# Substitutions in a nanobody modelled against a Bacteroidota anti-sigma factor antagonist

The starting design was a 112-residue nanobody (VHH), modelled against a largely helical surface of an anti-sigma factor antagonist from Bacteroidota. All structures and binding effects described here were computed, not measured. Residues are numbered sequentially along each chain, without an antibody numbering scheme.

Target: MKYELEEQDKYTIITLKQEKVDSSIAPDIKSKLVKMHAEGVGNLVIDLADVKYMDSSGLSALLVGNRLFTEDGGDFILCNISDHVMKLINISQLDKVLSIVQNKEEAVDLVYMNELEREFKKENPDGE

Starting nanobody: EVQLVESGGGLVQAGGSLRLSCVASGITISNLVMAWYRQPPGNERDWVATILGGTTAYADSVKGRFTVSRDNAKNTLYLQMNSLEPEDTATYYCWDLQNDIWGQGTLVTVSS

Folding the sequences together gives this model.
């Protein structure tokens, strides 16, 4: 599969350079997400700007990534979602388990907001 | 032909449990978005639960009480319903999102 990476101190952005995210590439996406997590990426932004179509196989691969990153206390954030892909997520009711924002800028802002909140809780464990 | 057939409904007292089954034929459900909906008497269908792979999601009204699961070897979707309340009375349907196919429904009646 084709993709681009932007690696920064607190986050990585992976931009999927694929018009279709279906069973033909879902295993490759899953493998990449697992590898990135195993290599120590803590906060991941998935930029879907080029994705015009997704089926349940593609969505399932993203959900694997979501579980890996969020169960470790990190962020897994989707952005730039087309109307078609958003419709799939909404009708399945899986929007309730995913973090979705409009664009990369909002995703990065959310990562930094969440990192600040995590740092505050470390210094003030009583939640004040 | 693709068919979804629900079973396991019935009359149960409040606080009781039921397990619903949805047997699929003509398709393999293991990689599909599958869902449970319910239709209370005189009302529209309401979403109950969704399963895709290892991910599940639940309506707030059933969280902690209901569990959706799938047995791929039997090509069957399940809904385990615990701590049933009279408000859970409805006809329960399974749904294959991709093919937009519904089962016939199975009636659950919860008495006080």
């Amino acid at each position: 599969m084709k993709y681009e990476l932007e690696e920064q101190d607190k986050y990585t952005i992976i931009t999927l350079k694929q018009e279709k995210v279906d069973s033909s590439i879902a295993p490759d996406i899953k493998s990449k997400l697992v590898k990135m997590h195993a290599e120590g990426v803590g906060n991941l932004v998935i930029d879907l700007a080029d994705v015009k179509y997704m089926d349940s196989s593609g969505l399932s691969a993203l959900l694997v990534g979501n579980r890996l990153f969020t169960e470790d206390g990190g962020d897994f954030i989707l952005c730039n979602i087309s109307d078609h892909v958003m419709k799939l997520i909404n009708i399945s009711q899986l929007d309730k388990v995913l973090s979705i924002v409009q664009n990369k800028e909002e995703a990065v802002d959310l990562v930094y907001m969440n990192e600040l909140e995590r740092e505050f809780k470390k210094e003030n464990p009583d939640g004040e | 032909e693709v068919q979804l057939v629900e079973s396991g409904g019935g009359l149960v007292q409040a606080g009781g449990s039921l397990r619903l089954s949805c047997v699929a034929s003509g398709i393999t459900i293991s990689n599909l978005v599958m869902a449970w909906y319910r239709q209370p008497p005189g009302n529209e269908r309401d979403w109950v639960a969704t399963i895709l792979g290892g991910t599940t999601a639940y309506a707030d009204s059933v969280k902690g009480r209901f569990t959706v699961s799938r047995d791929n070897a039997k090509n069957t979707l399940y809904l385990q319903m615990n701590s049933l309340e009279p408000e859970d009375t409805a006809t329960y349907y399974c749904w294959d999102l991709q093919n937009d196919i519904w089962g016939q429904g199975t009636l659950v009646t919860v008495s006080s």

In CDR1, the Asn31 backbone hydrogen-bonded to target Ser56, and Val33 rested on target Ser56 and Ser92. In CDR2, Leu52 lay against target Leu59, Ser60, Leu63 and Leu94. Binder Thr50 contacted target Leu94 and hydrogen-bonded to the Ser92 backbone, while binder Thr55 met target Leu63 and hydrogen-bonded to Arg67. CDR3 residues Trp95 and Leu97 covered target Ile91, and framework Trp47 reached target Gln93 and Lys96.

Each candidate was built on, and compared with, the best design so far, called the baseline. Substitutions always refer to the nanobody.

## 1. Val33Ile/Thr56Pro

Val33Ile/Thr56Pro was predicted to weaken binding greatly, and gave no reliable pose. Binder Val33 had contacted target Ser56 and Ser92, whereas binder Thr56 only grazed target Val97. Proline restricts the backbone and may have distorted CDR2, but the two effects were not separated.

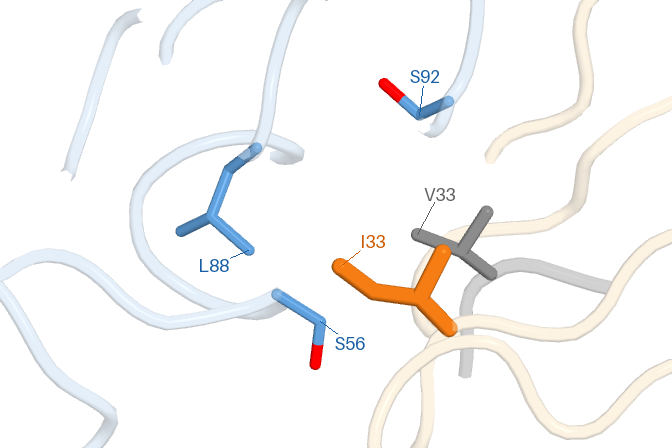
Val33Ile beside target Ser56, Leu88 and Ser92, with the old side chain gray, the new one orange and target residues blue. These views use one predicted model apiece and draw its polar contacts as dashes; the text follows the consensus of the predictions, so the two can differ.

## 2. Leu52Ile/Gly54Glu

With Leu52Ile/Gly54Glu, predicted affinity fell sharply and the binder's placement became uncertain. Isoleucine branches closer to the backbone than leucine and may fit poorly among target Leu59, Leu63 and Leu94. Binder Gly54, which had brushed target Arg67, also lost its flexibility.

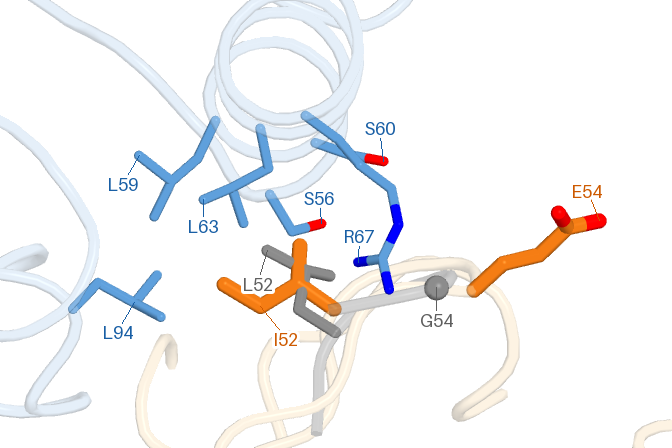
Leu52Ile/Gly54Glu with target Leu59, Leu63, Arg67 and Leu94.

## 3. Val33Ile/Gln98Asp

The modelled interface improved greatly with Val33Ile/Gln98Asp, which became the baseline. Binder Ile33 kept valine's contacts with target Ser56 and Ser92. In CDR3, Asp98 hydrogen-bonded to target Ser56, which glutamine had scarcely reached. A carboxylate is a good partner for a serine hydroxyl, although either substitution could have contributed. Isoleucine's presence here made proline the likelier problem in candidate 1.

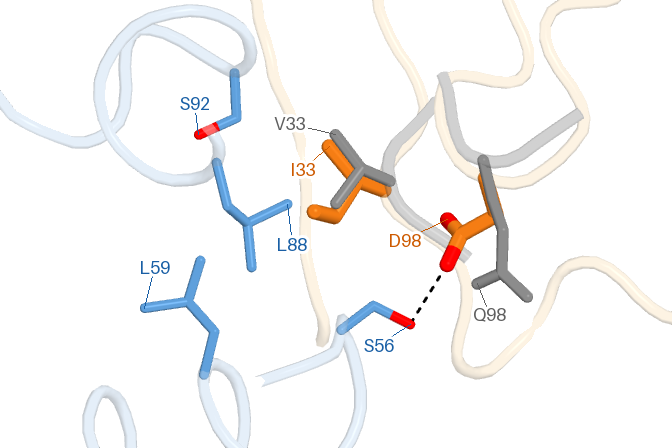
Val33Ile/Gln98Asp with target Ser56, Leu59, Leu88 and Ser92.

## 4. Leu52Ile/Tyr58Asn

Leu52Ile/Tyr58Asn was computed to be strongly unfavorable, with no dependable binding mode. Binder Tyr58 in CDR2 had made only marginal contact with target Lys96, so suspicion again fell on replacing the much more engaged Leu52.

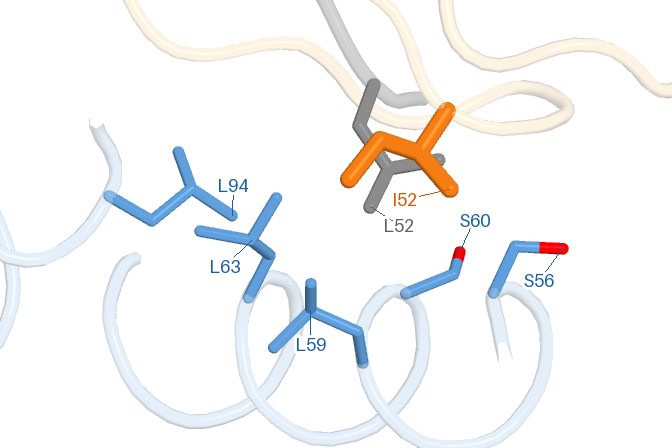
Leu52Ile with target Leu59, Ser60, Leu63 and Leu94.

## 5. Leu52Val/Ala57Ser

Predicted affinity dropped steeply for Leu52Val/Ala57Ser, and the pose was unresolved. Valine is shorter than leucine and may not span the target's leucine patch. Serine added polarity in CDR2 where alanine had skimmed target Gln93, Leu94 and Val97.

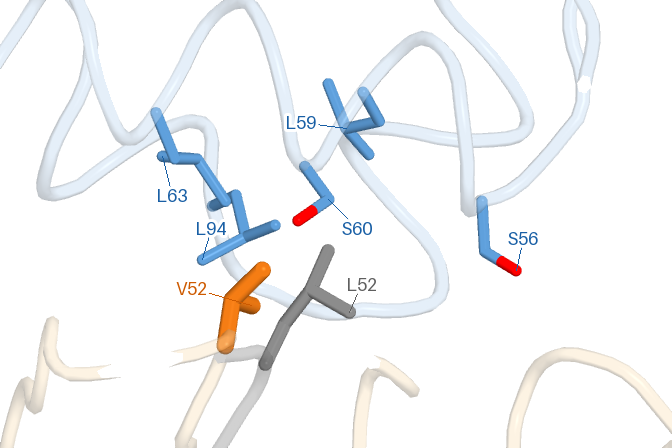
Leu52Val with target Leu59, Ser60, Leu63 and Leu94.

## 6. Leu32Asp/Gly54Asp

The predicted effect of Leu32Asp/Gly54Asp was positive, and this candidate became the baseline. Binder position 32 in CDR1 had no persistent target contact with either residue. Binder Asp54 lightly touched target Arg67, which glycine had not steadily contacted in the preceding baseline. Charge attraction was plausible, but so faint a contact did not establish the cause.

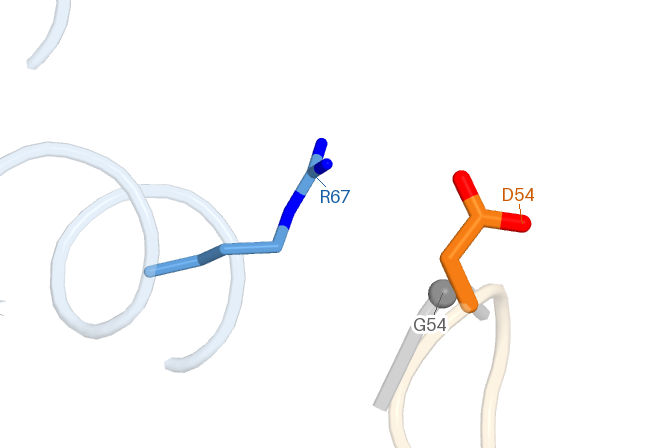
Gly54Asp beside target Arg67.

## 7. Leu52Ile/Asp98Leu

For Leu52Ile/Asp98Leu, the modelled interface deteriorated severely, leaving no credible pose. Besides reshaping the side chain on the leucine patch, the pair replaced binder Asp98 with a hydrocarbon side chain unable to hydrogen-bond to target Ser56.

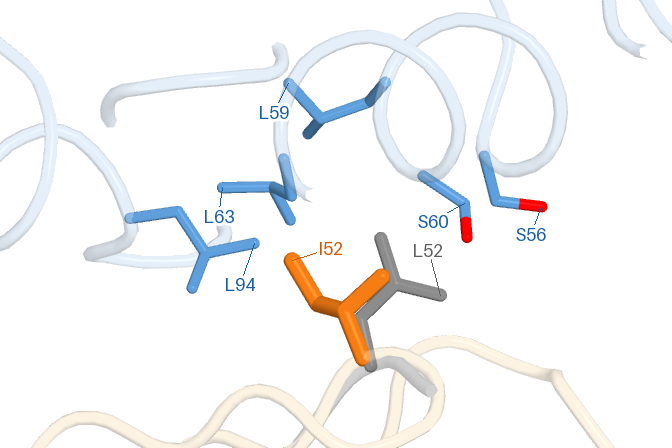
Leu52Ile overlaid on the baseline pose, with target Leu59, Leu63 and Leu94.

## 8. Ile33Met/Leu52Lys

Ile33Met/Leu52Lys had a large negative predicted effect. The pose shifted: binder Lys52 left the target leucines for Ser56, Ser57 and Ser60, as might be expected of a charge avoiding a nonpolar surface. Binder Met33 exchanged target Ser92 for Leu59 and Ser60. Framework Tyr37 gained contacts with target Ser92 and Gln93, including a hydrogen bond to the Ser92 backbone. However, binder Thr50 lost its hold on target Ser92 and Leu94, and binder Leu97 left target Ile91.

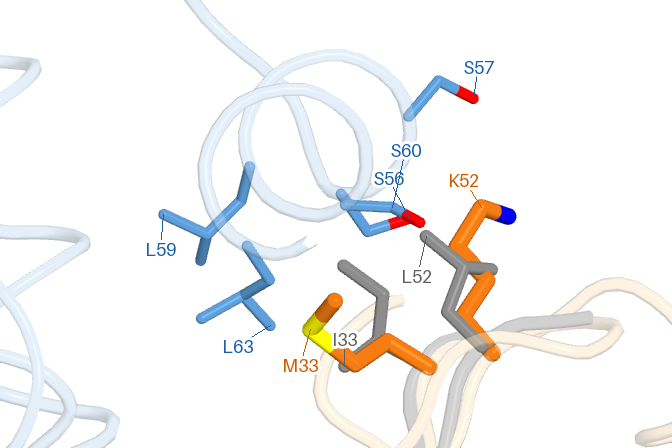
Ile33Met/Leu52Lys with target Ser56, Ser57, Leu59 and Ser60, the old binder overlaid on the new pose.

## 9. Thr55Leu/Asp98Ser

Thr55Leu/Asp98Ser was predicted to weaken binding substantially, and could not be placed reliably. In the baseline, binder Thr55 sat against target Leu63 and Val97, where leucine may have been too bulky. Serine at binder position 98 lacked the charge and reach of the aspartate that had bonded to target Ser56.

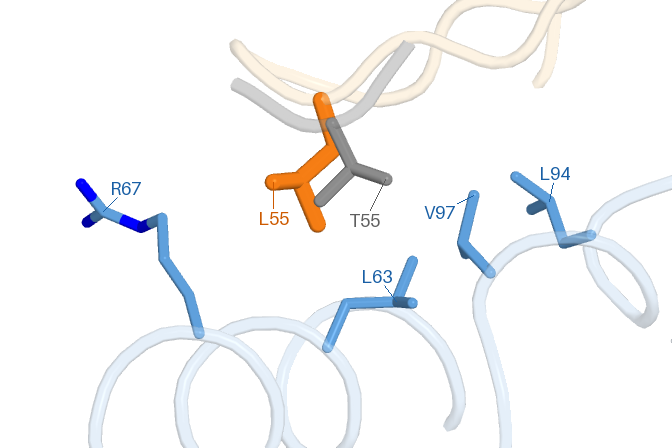
Thr55Leu overlaid on the baseline pose, with target Leu63, Arg67, Leu94 and Val97.

## 10. Ala57His/Tyr58Gly

Predicted affinity fell with Ala57His/Tyr58Gly. Binder His57 made firmer contact with target Val97 than alanine had, but Gly58 gave up tyrosine's light touch on target Lys96. Binder Trp47 also lost Lys96, suggesting that the tyrosine may have supported this edge of the interface.

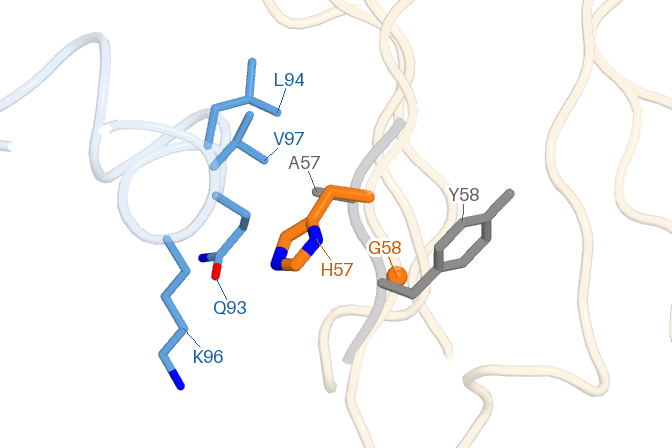
Ala57His/Tyr58Gly with target Gln93, Leu94, Lys96 and Val97.

## 11. Leu52Gly/Thr56Ile

Leu52Gly/Thr56Ile was computed to be highly unfavorable. Of leucine's contacts, binder Gly52 retained only a trace with target Leu63, while Ile56 grazed target Val97 as threonine had. Binder Ile33 traded target Ser92 for Leu59 and Leu94, perhaps partly filling the vacancy, and binder Leu97 lost target Ile91.

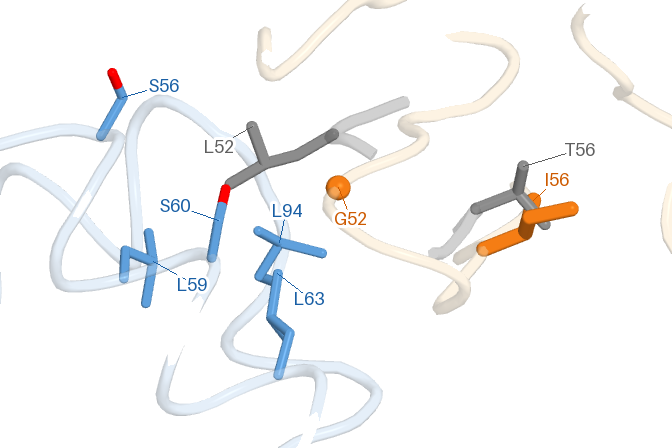
Leu52Gly/Thr56Ile with target Leu59, Ser60, Leu63 and Leu94.

## 12. Leu52Met/Tyr58Phe

The modelled interface deteriorated markedly with Leu52Met/Tyr58Phe, and no trustworthy pose emerged. Phenylalanine removed only a hydroxyl from a residue bordering target Lys96. Methionine kept position 52 nonpolar but unbranched, hinting that the leucine patch required shape as well as hydrophobicity.

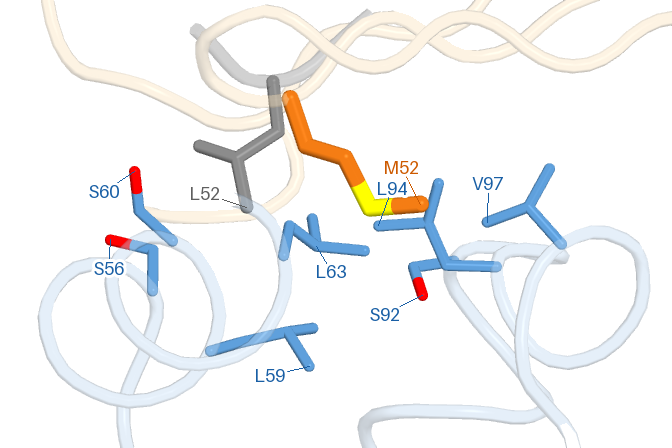
Leu52Met overlaid on the baseline pose, with target Leu59, Leu63 and Leu94.

## 13. Thr55Lys/Asp98Asn

Thr55Lys/Asp98Asn sharply lowered predicted affinity and left the pose undefined. Lysine brought a positive charge to a position facing nonpolar target Leu63 and Val97, near Arg67. Asparagine kept aspartate's size but was uncharged, possibly making it a poorer partner for target Ser56.

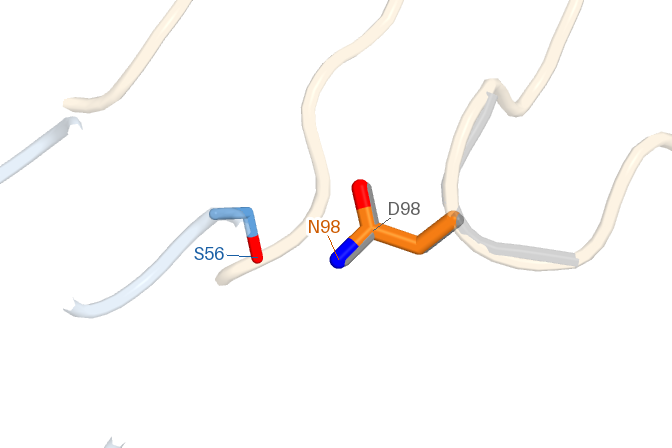
Asp98Asn overlaid on the baseline pose, with target Ser56.

## 14. Asp54Tyr/Asp98Glu

The predicted effect of Asp54Tyr/Asp98Glu was negative. Binder Tyr54 still brushed target Arg67, and Glu98 still hydrogen-bonded to target Ser56, so the contacts did not explain the decline. The lost charge at position 54 or the longer side chain at 98 may have mattered.

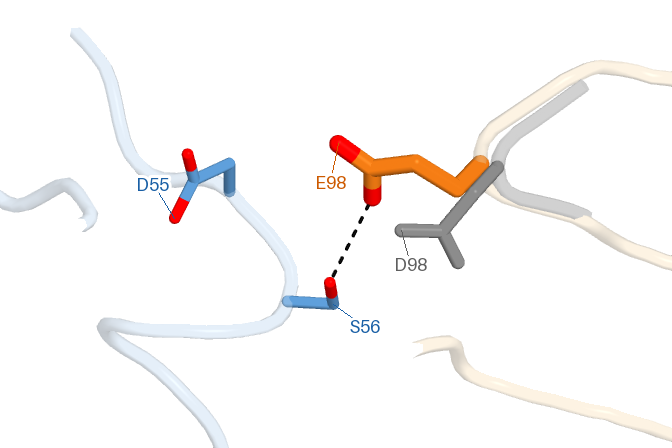
Asp98Glu beside target Asp55 and Ser56.

## 15. Asn31Gln/Leu52Glu

Asn31Gln/Leu52Glu was predicted to weaken binding greatly, with the binder's position left in doubt. Binder Asn31 had bonded to target Ser56 through its backbone, which glutamine shares. Glutamate, however, put a charge where leucine had met the target's nonpolar patch.

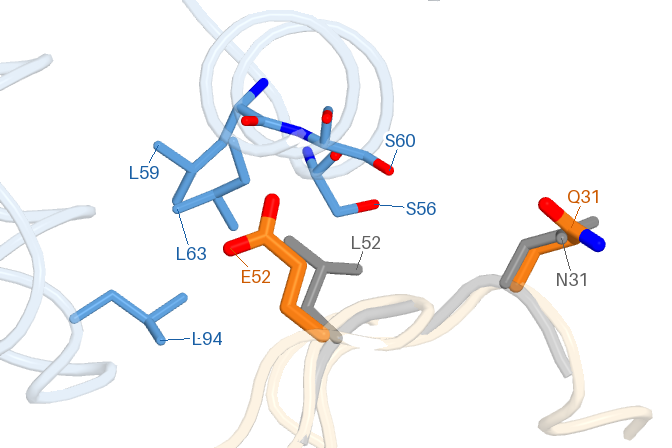
Asn31Gln/Leu52Glu overlaid on the baseline pose, with target Ser56, Leu59, Leu63 and Leu94.

## 16. Asn31Gln/Thr56Ile

Predicted affinity was essentially unchanged by Asn31Gln/Thr56Ile, and the baseline was retained. Binder Gln31 kept only a faint contact with target Ser56 in place of the hydrogen bond, and binder Ile56 still skimmed target Val97. This tolerance pointed to position 52 as the main source of the losses in candidates 11 and 15.

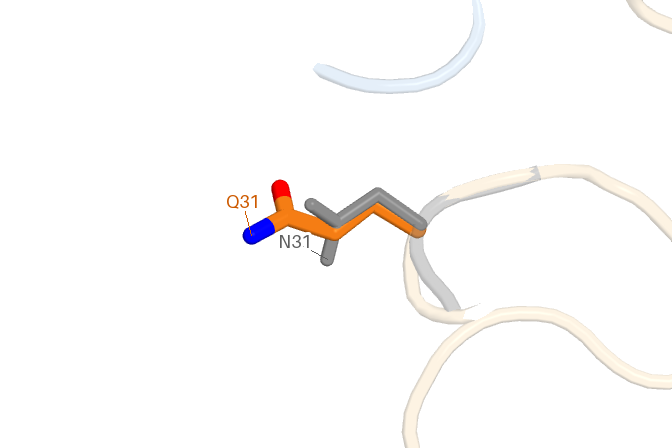
Asn31Gln, with no target residue close enough to be drawn.

## 17. Thr50Asp/Leu97Ile

Thr50Asp/Leu97Ile was computed to be strongly unfavorable and yielded no convincing pose. Aspartate cannot ordinarily donate a hydrogen bond as threonine may have done to the target Ser92 backbone, and it introduced a charge near target Leu94. Isoleucine reshaped the CDR3 side chain that had covered target Ile91 and Ser92. Either could have been responsible.

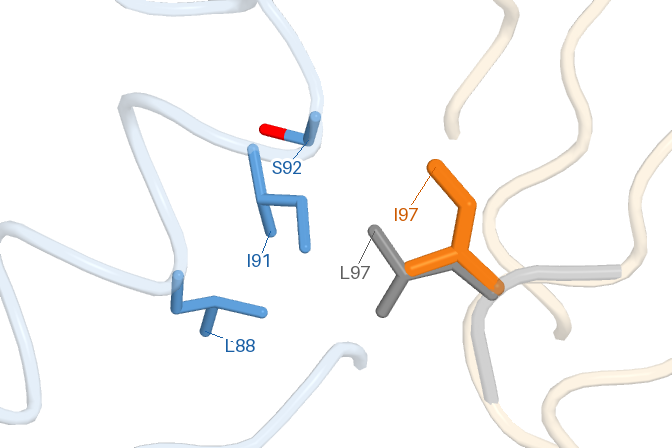
Leu97Ile overlaid on the baseline pose, with target Leu88, Ile91 and Ser92.

## Final design and target preferences

Candidate 6 was the best overall, carrying Leu32Asp/Val33Ile/Gly54Asp/Gln98Asp. Its interface was confidently modelled, and its predicted affinity was far above that of the starting design.

Final nanobody: EVQLVESGGGLVQAGGSLRLSCVASGITISNDIMAWYRQPPGNERDWVATILGDTTAYADSVKGRFTVSRDNAKNTLYLQMNSLEPEDTATYYCWDLDNDIWGQGTLVTVSS

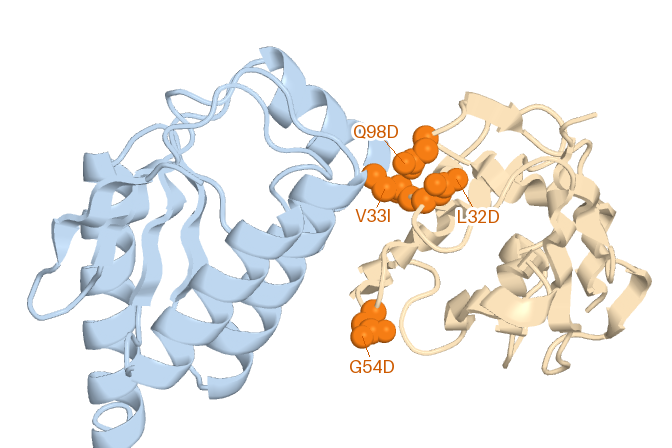
The final complex, with the target pale blue, the binder pale orange and side chains differing from the start as orange spheres.

The predictions favored leucine at binder position 52, against target Leu59, Ser60, Leu63 and Leu94. Every candidate with isoleucine, valine, methionine, glycine, lysine or glutamate there fared far worse, although each carried a second substitution. Around this center, the best model used binder Ile33 on target Ser56 and Ser92, compact threonines at 50 and 55, nonpolar Trp95 and Leu97 on target Ile91, and Trp47 on target Gln93 and Lys96. Neither tryptophan was varied.

Among polar contacts, the predictions favored aspartate at binder position 98 for target Ser56 and, more tentatively, aspartate at 54 near target Arg67. Binder positions 31 and 56 tolerated glutamine and isoleucine together. The changes to avoid were replacing Leu52 and, less certainly, adding charge or bulk at 50 or 55, replacing Asp98, removing the ring at 58 or placing proline at 56.